The target is a glyoxalase from Flavobacteriaceae.

Target sequence: MSVNSRDEKIIQIRPEISSAQVLGDTSSIEAFQNTVLRPLLKFQNEHIVSTFLTELKNKKQDFNQLNNLEKTSSIDNHFKSNMALKQQLLGIVIGLFTAKELITYHKDSSIFNKRIFSMLKERLKDQLISLN

Starting minibinder sequence: SEDKAEARRLLRELEEELAELLERGGSEEELQEAFQRYRAKLPGKEFKEMAFDIYQKFLTKYDILQQ

A model of the two together, with the target as the first chain:
Amino acid sequence: MSVNSRDEKIIQIRPEISSAQVLGDTSSIEAFQNTVLRPLLKFQNEHIVSTFLTELKNKKQDFNQLNNLEKTSSIDNHFKSNMALKQQLLGIVIGLFTAKELITYHKDSSIFNKRIFSMLKERLKDQLISLN
Amino acid sequence: SEDKAEARRLLRELEEELAELLERGGSEEELQEAFQRYRAKLPGKEFKEMAFDIYQKFLTKYDILQQ
């Protein structure tokens, strides 16, 4: 598969994000978040959730029995100290970058990683923690 | 730099406004406009980054609601 063919397919599968075209007084990190990261996290939502829950099952942690505070702490702690899980989740997102997006990412990967982990963590909390 | 207490008040007000917007079905453009308005009032890089983190939290909630 050529890079052009792959990248065309990658763009085609992304869900639309309404503000992806509104970049006014927006930093390059915010632009990347809106045009790349938000669509990809939305597209990969089920894989993000399944990967996290599978990790907890493999470590014999019963996430569903935790209360909301304990669930929040569990997610925070995994993103603080579980490097293997963090690399898996990062790969789920980065693996769907176009060639140009990957080049952009590598120029400032520590900054983009901090953003990606923040977004993954918030998505997991919103998907897995009920307000009741 | 500005009063730290004022910056914290502005961040709380931003969070409340974004939550209210989300609750009443506000558009992404309304979320962005609120974020930019408060970001402009905040002193220094650190408080502006805190505002962005709050904004990102509500963008995630917004994106999930659109799924």
């Amino acid at each position: 598969m050529s890079v052009n063919s792959r990248d065309e397919k990658i763009i085609q599968i992304r869900p639309e994000i309404s503000s992806a075209q509104v970049l006014g007084d927006t930093s390059s990190i915010e632009a990347f978040q809106n045009t790349v990261l938000r669509p990809l996290l939305k597209f990969q939502n089920e894989h993000i959730v399944s990967t996290f829950l599978t990790e907890l099952k493999n470590k014999k942690q019963d996430f569903n029995q935790l209360n909301n505070l304990e669930k929040t702490s569990s997610i925070d702690n995994h993103f603080k100290s579980n490097m293997a899980l963090k690399q898996q989740l990062l790969g789920i997102v980065i693996g769907l970058f176009t060639a140009k997006e990957l080049i952009t990412y590598h120029k400032d990967s520590s900054i983009f990683n901090k953003r990606i982990f923040s977004m993954l963590k918030e998505r997991l909390k919103d998907q897995l923690i009920s307000l009741n | 730099s500005e009063d730290k207490a004022e910056a914290r008040r502005l961040l709380r007000e931003l969070e409340e406004e974004l939550a209210e917007l989300l609750e009443r079905g506000g558009s992404e453009e309304e979320l962005q406009e609120a974020f930019q308005r408060y970001r402009a009032k905040l002193p220094g890089k650190e408080f502006k980054e805190m505002a962005f983190d709050i904004y990102q939290k509500f963008l995630t909630k917004y994106d999930i609601l659109q799924q």

All structures and binding effects described here are computed predictions, and none has been measured.

## Design 1: Leu59→Glu

The binder mutation Leu59→Glu ranks worse than the starting design. Leu59, in helix 3, rests against the target's Arg38, and with glutamate there the binder cannot be placed reliably. An acid beside an arginine looks attractive, but arginine also has a hydrocarbon stem, which leucine probably covers better. The starting sequence remains the working design.

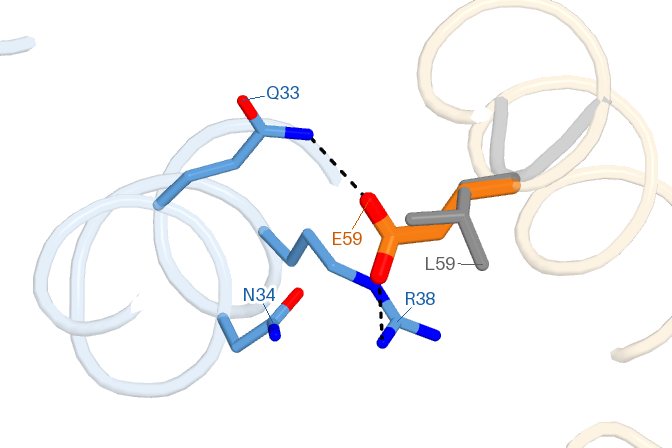
Leu59→Glu near target Gln33, Asn34 and Arg38, with the old side chain in gray, the new one in orange and target residues in blue. Throughout, dashed lines are the polar contacts of just the one model drawn; the description keeps to bonds found in a majority of the models.

## Design 2: Phe52→Trp

Phe52→Trp, in helix 3, is predicted to improve binding greatly. Phenylalanine lies against target Glu30, Gln33 and Arg115. Tryptophan leaves Arg115, reaches Thr26 and Asn34, and adds a hydrogen bond to Gln33. Its larger ring and its NH donor plausibly suit this polar surface.

Elsewhere, binder Arg39 gains a salt bridge to target Asp25, binder Gln56 moves from target Met119 to Gln33 and Asn34, and binder Asp53 loses its bridge to target Arg115. This becomes the working design.

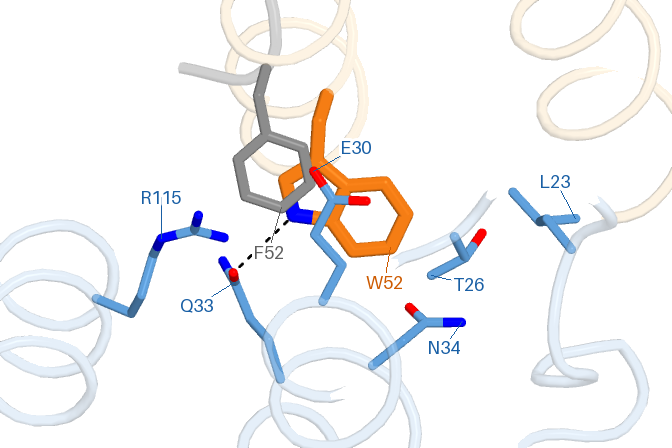
Phe52→Trp with target Thr26, Glu30, Gln33, Asn34 and Arg115.

## Design 3: Asp63→Asn

With Asp63→Asn, the design is far inferior by the score. Asp63, in helix 3, sits against target Arg38 and Lys42 and forms a salt bridge with Arg38. Asparagine has nearly the same shape but no charge, and the variant finds no convincing binding position. The negative charge seems to be what this basic patch needs, and Asp63 stays.

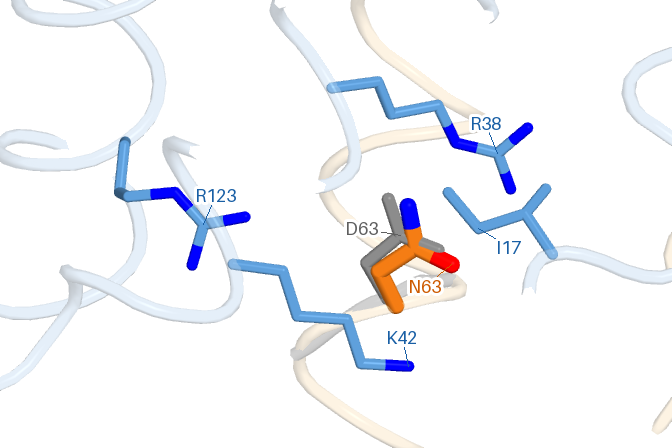
Asp63→Asn laid onto the earlier design's pose, near target Ile17, Arg38, Lys42 and Arg123.

## Design 4: Gln32→Glu + Gln56→Met + Ile64→Val

Gln32→Glu + Gln56→Met + Ile64→Val ranks better than the working design. In helix 2, binder position 32 shifts from target Leu23 to Ala20. In helix 3, Met56 gives up glutamine's contact with target Gln33 and hydrogen bond to Asn34, lying instead against Arg38 and Met119, which may suit a flexible nonpolar chain. The shorter Val64 keeps target Asp126 and Gln127 but loses Arg123. No single mutation can be credited, and all three are carried forward.

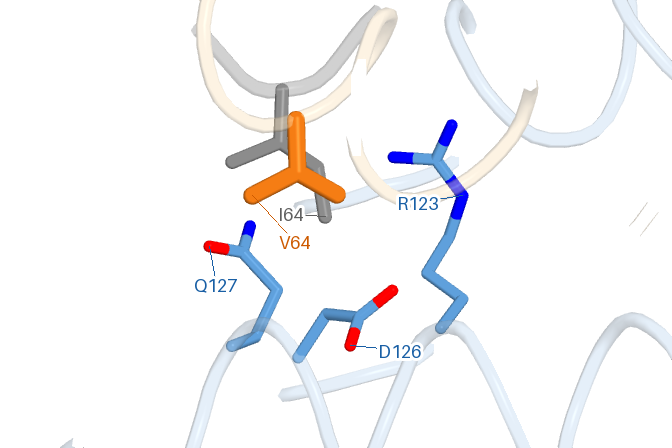
Ile64→Val beside target Arg123, Asp126 and Gln127.

## Design 5: Met50→Gln

Met50→Gln is predicted to be very harmful. Neither side chain at this helix 3 position makes a lasting contact with the target. The changes are indirect: binder Arg39 loses its bridge to target Asp25 and binder Trp52 loses target Asn34, although binder Glu28 gains a hydrogen bond to the backbone of target Ser18. Methionine may support the binder's own fold, but the contacts do not establish this. Met50 is retained.

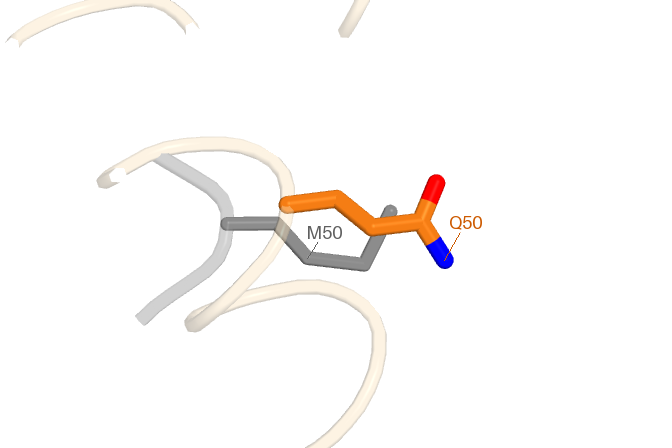
Met50→Gln, with no target residue close enough to be drawn.

## Design 6: Gln36→Val + Trp52→Phe + Tyr62→Trp

Together, Gln36→Val + Trp52→Phe + Tyr62→Trp are predicted to impair binding. The binder now sits differently, with position 52 moving from target Glu30, Gln33 and Asn34 to Ser118, Met119 and Glu122. Val36 loses glutamine's contact with target Leu23, and position 62 grazes target Lys114 in place of Arg38. Losing Trp52's hydrogen bond may contribute, but the altered pose makes the effects hard to separate. The design is set aside.

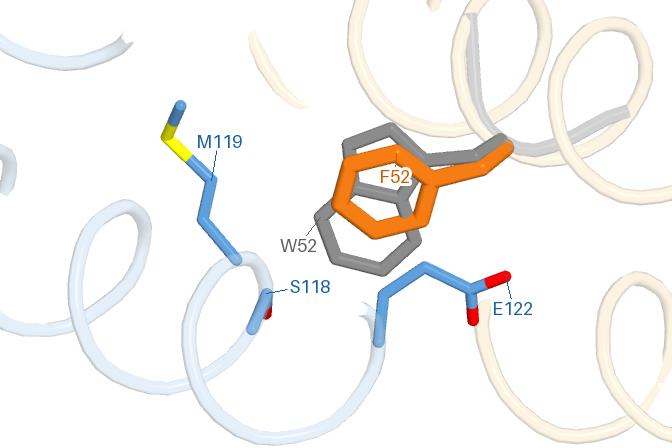
Trp52→Phe with the old binder laid onto the new pose, near target Ser118, Met119 and Glu122.

## Design 7: Gln36→Val + Gly44→Glu

The pair Gln36→Val + Gly44→Glu is superior by the score. In helix 2, Gln36 leans on target Leu23, whereas valine has no persistent partner on the target. Binder position 44, in a loop, has none before or after. The contacts therefore do not explain the gain, which might come from the binder's own conformation or charge. Both mutations enter the working design.

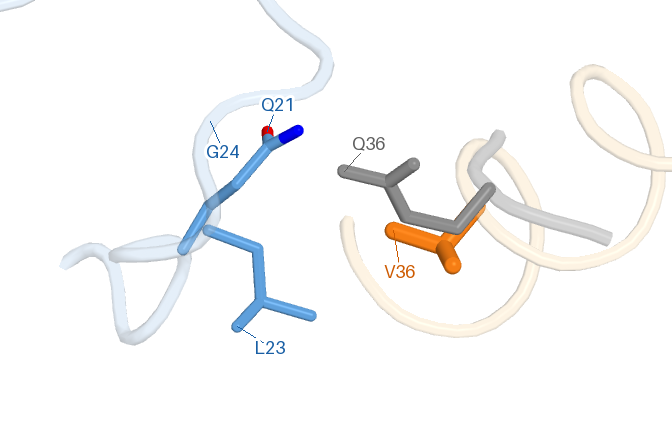
Gln36→Val near target Gln21, Leu23 and Gly24.

## Design 8: Gln67→Val

Gln67→Val ranks far worse. The binder's terminal glutamine touches target Asn45 and hydrogen-bonds to Arg123, while valine only brushes Lys42. Binder Asp63 also loses its close fit against target Arg38 and Lys42, though binder Met56 gains contact with target Met119. A long polar side chain probably fastens this end of the binder in a way that valine cannot. Gln67 stays.

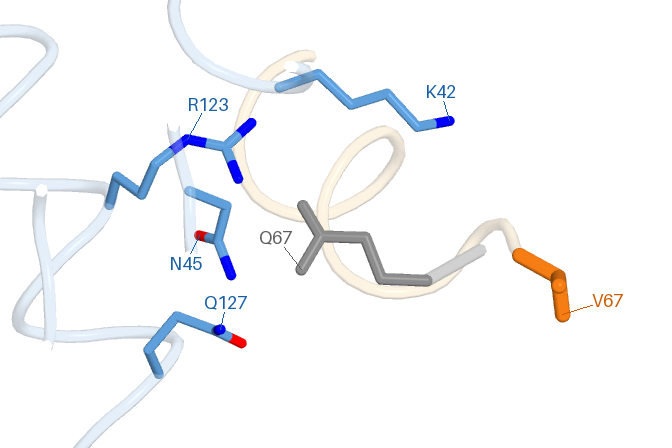
Gln67→Val among target Lys42, Asn45, Arg123 and Gln127.

## Design 9: Glu29→Tyr + Lys61→Arg

Glu29→Tyr + Lys61→Arg is predicted to impair binding severely. Position 29, in helix 2, trades a glancing contact with target Ser18 for one with Gln21. In helix 3, Arg61 keeps lysine's salt bridge to target Asp126 and adds close contact and a backbone hydrogen bond with it. These changes do not account for the loss, so added contacts are no guarantee of a better design. Neither mutation is kept.

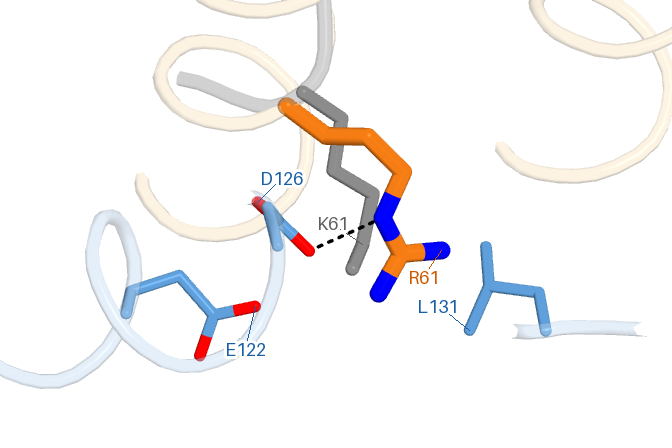
Lys61→Arg with target Glu122, Asp126 and Leu131.

## Design 10: Trp52→Phe + Tyr55→Leu

By the score, Trp52→Phe + Tyr55→Leu is inferior to the working design. Phe52 lies against target Thr26, Glu30 and Gln33, but lacks tryptophan's hydrogen bond to Gln33 and its contact with Asn34. Further along helix 3, Leu55 picks up target Leu23 and Met56 picks up target Asn34. These additions apparently do not make up for the tryptophan, though leucine's own effect is unresolved. The pair is dropped.

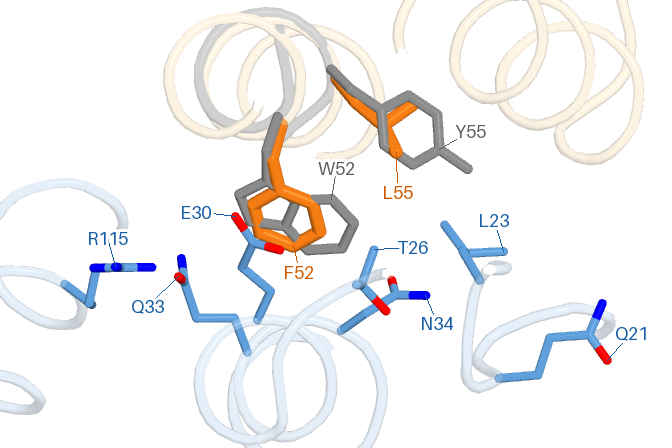
Trp52→Phe + Tyr55→Leu near target Leu23, Thr26, Glu30, Gln33 and Asn34.

## Design 11: Glu32→Asp + Glu49→Met

Glu32→Asp + Glu49→Met is predicted to be harmless, ranking about the same. Glu32 contacts target Ala20 and Gln21 and hydrogen-bonds to the Gln21 backbone, whereas the shorter aspartate meets Leu23. Position 49, in helix 3, remains at the margin of the interface. Binder Tyr55 gains target Leu23, and binder Asp63 fits less closely against target Arg38. The hydrogen bond from Glu32 appears dispensable, at least in this combination. The working design is unchanged.

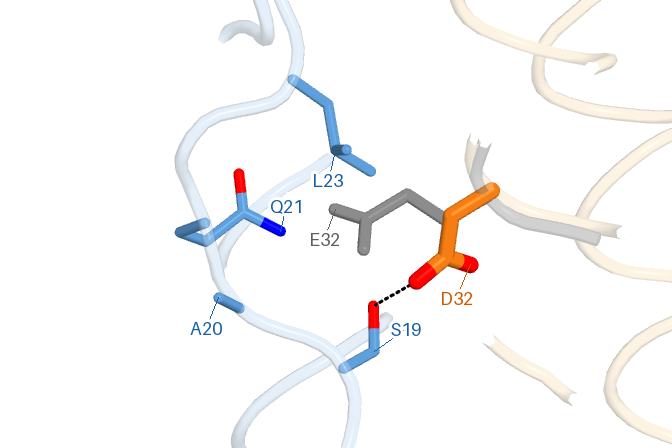
Glu32→Asp beside target Ser19, Ala20, Gln21 and Leu23.

## Design 12: Phe35→Ala + Glu49→Gln + Leu59→Gly

The design carrying Phe35→Ala + Glu49→Gln + Leu59→Gly ranks far worse, and its position on the target is uncertain. Glycine removes the side chain that covers target Arg38 and tends to destabilize helices. Phe35, in helix 2, has no stable target contact but may brace the binder's fold, while Glu49 only skims target Glu30. Either truncation could be responsible, and none of the three mutations is kept.

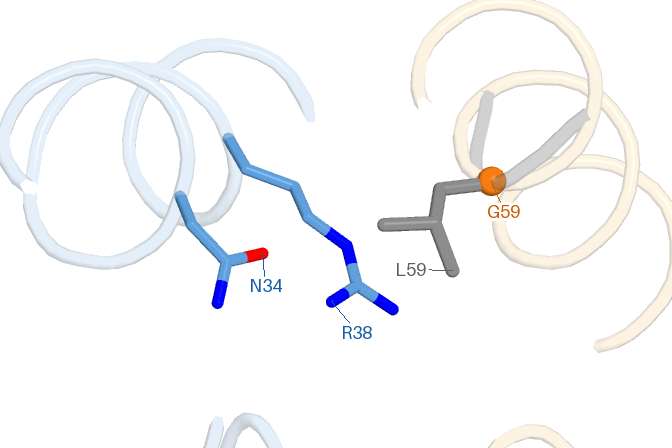
Leu59→Gly laid onto the earlier design's pose, near target Asn34 and Arg38.

## Design 13: Trp52→Phe

On its own, Trp52→Phe is predicted to be harmful. The smaller ring touches target Glu30 and Gln33 but loses Thr26, Asn34 and the hydrogen bond to Gln33. Binder Met56 gains target Asn34 and Arg38, while binder Asp63 loosens against Arg38. This reversal agrees with design 2 and suggests that tryptophan's size and hydrogen bonding still matter in the changed background. Trp52 stays.

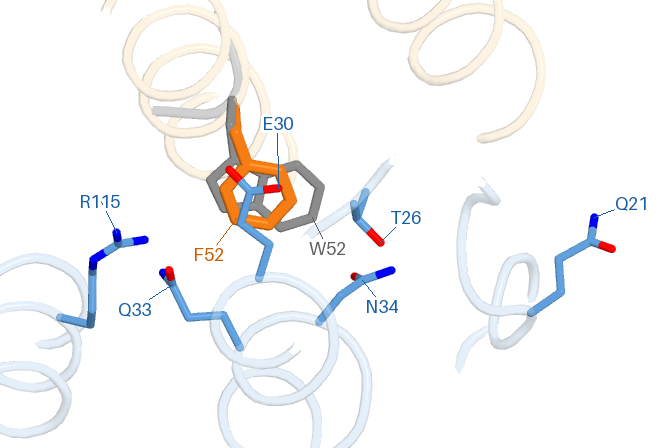
Trp52→Phe with target Thr26, Glu30, Gln33 and Asn34.

## Design 14: Glu28→Lys

Glu28→Lys is far inferior by the score. From helix 2, Glu28 hydrogen-bonds to target Ser18 and the backbone of Ser19 and forms a salt bridge with Arg38. With lysine, no dependable binding arrangement emerges. Its side chain cannot accept hydrogen bonds and would bring a positive charge toward the arginine, which probably explains the loss. Glu28 is retained.

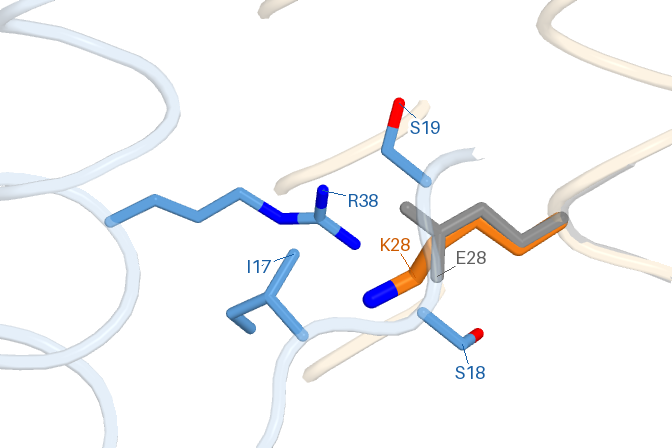
Glu28→Lys laid onto the earlier design's pose, near target Ile17, Ser18, Ser19 and Arg38.

## Design 15: Asp63→Gly

Asp63→Gly is predicted to impair binding greatly. Glycine leaves no side chain to meet target Lys42 or pair with Arg38, and the complex can no longer be modelled with confidence. Helix 3 may also become more flexible, but lost charge is the likely cause that glycine shares with asparagine. The working design keeps its aspartate.

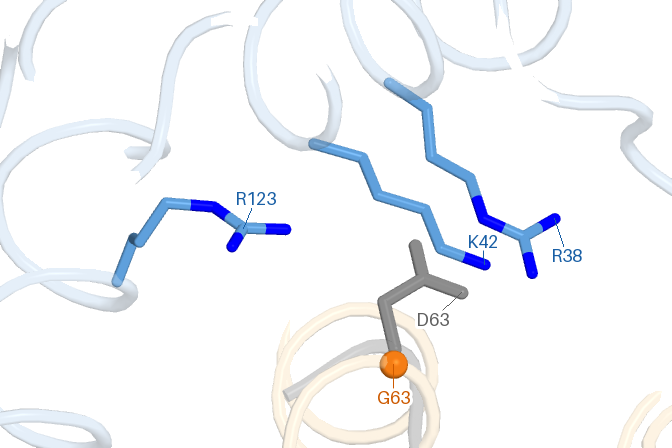
Asp63→Gly laid onto the earlier design's pose, near target Arg38, Lys42 and Arg123.

## Design 16: Glu29→Arg + Arg39→Met

Glu29→Arg + Arg39→Met ranks worse. Arg39, in helix 2, forms salt bridges with target Asp25 and Glu30 and hydrogen-bonds to the Asp25 backbone, whereas methionine hardly reaches Asp25. Position 29 loses its faint contact with target Ser18. Binder Phe35 gains target Thr26, and binder Lys61 gains a bridge to target Glu122. Removing the partner of an acidic patch is the likeliest cost, although the mutations are not separated. Both are dropped.

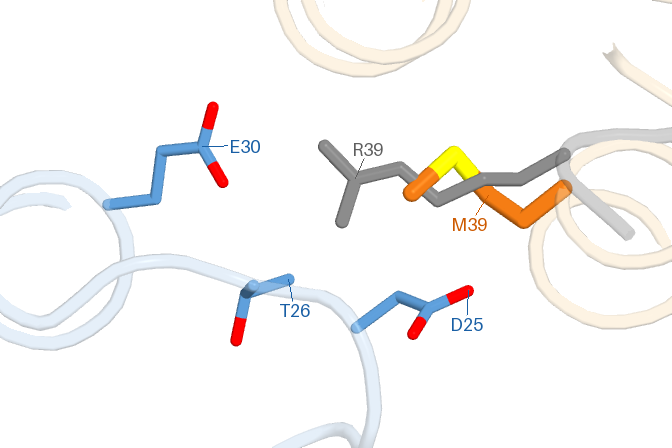
Arg39→Met facing target Asp25, Thr26 and Glu30.

## Design 17: Asp63→Asn

Made in the present working design, Asp63→Asn is again predicted to be very harmful. The neutral amide cannot reproduce aspartate's salt bridge to target Arg38, and the binder's placement becomes unreliable. The mutations adopted since design 3 do not seem to lessen the need for this charge, so Asp63 remains.

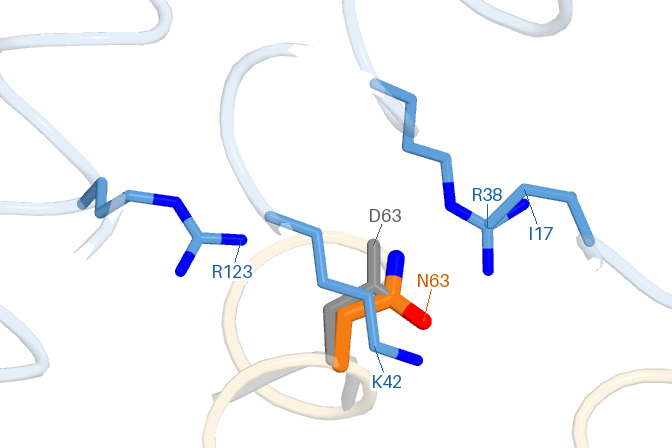
Asp63→Asn overlaid on the earlier design's pose, with target Ile17, Arg38, Lys42 and Arg123.

## Design 18: Glu49→Asp + Lys61→Tyr

With Glu49→Asp + Lys61→Tyr, the design is inferior by the score. Asp49 puts a negative charge close to target Glu30, and Tyr61 touches target Asp126 without lysine's salt bridge. Binder Glu28 loses its hydrogen bond to target Ser18, and binder Asp63 loosens against target Arg38 and Lys42, which binder Met56 and Gln67 respectively now touch. Both mutations plausibly worsen the match of charges, and neither is kept.

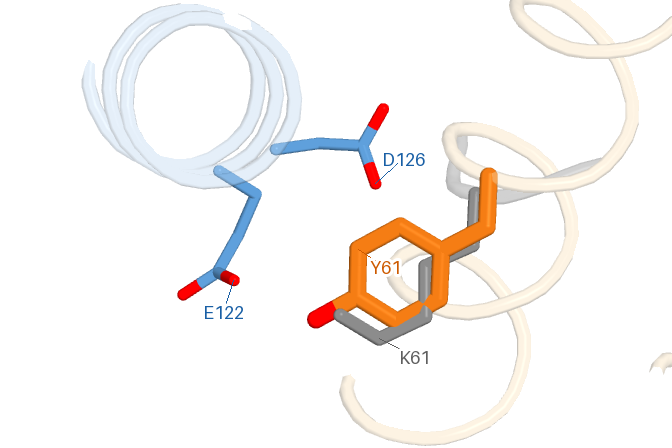
Lys61→Tyr beside target Glu122 and Asp126.

## What the predictions favor

The best design overall is design 7, which carries Gln32→Glu + Gln36→Val + Gly44→Glu + Phe52→Trp + Gln56→Met + Ile64→Val. It ranks far better than the start, and its interface is predicted with confidence.

Final sequence: SEDKAEARRLLRELEEELAELLERGGSEEELEEAFVRYRAKLPEKEFKEMAWDIYMKFLTKYDVLQQ

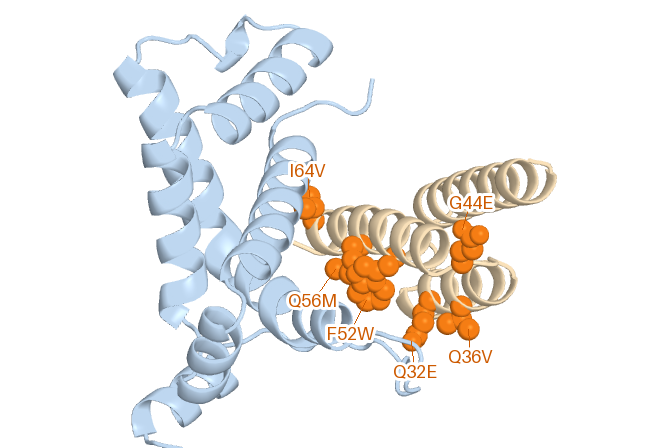
The whole final complex, with the target in pale blue, the binder in pale orange and side chains that differ from the start as orange spheres.

The predictions favor a binder that surrounds target Arg38, with acids at binder positions 28 and 63 and a nonpolar leucine at 59. At position 52 they prefer tryptophan to phenylalanine, probably because it spans target Thr26, Glu30 and Asn34 while hydrogen-bonding to Gln33. At position 67 they favor a long polar side chain, glutamine, that reaches target Asn45 and Arg123.

With less certainty, since the evidence comes from combined mutations, they favor arginine at binder position 39 facing target Asp25 and Glu30, and lysine at 61 facing target Asp126. Binder Glu32, Met56 and Val64 are supported only as a group. Binder Lys57 and Thr60 complete the interface around target Glu122 and Arg123 but are untested.

The predictions argue against neutralizing Asp63, reversing the charge of Glu28, putting an acid at position 59, or shrinking Trp52 or Gln67. They also favor keeping the binder's Met50, a reminder that a residue can matter without lying against the target.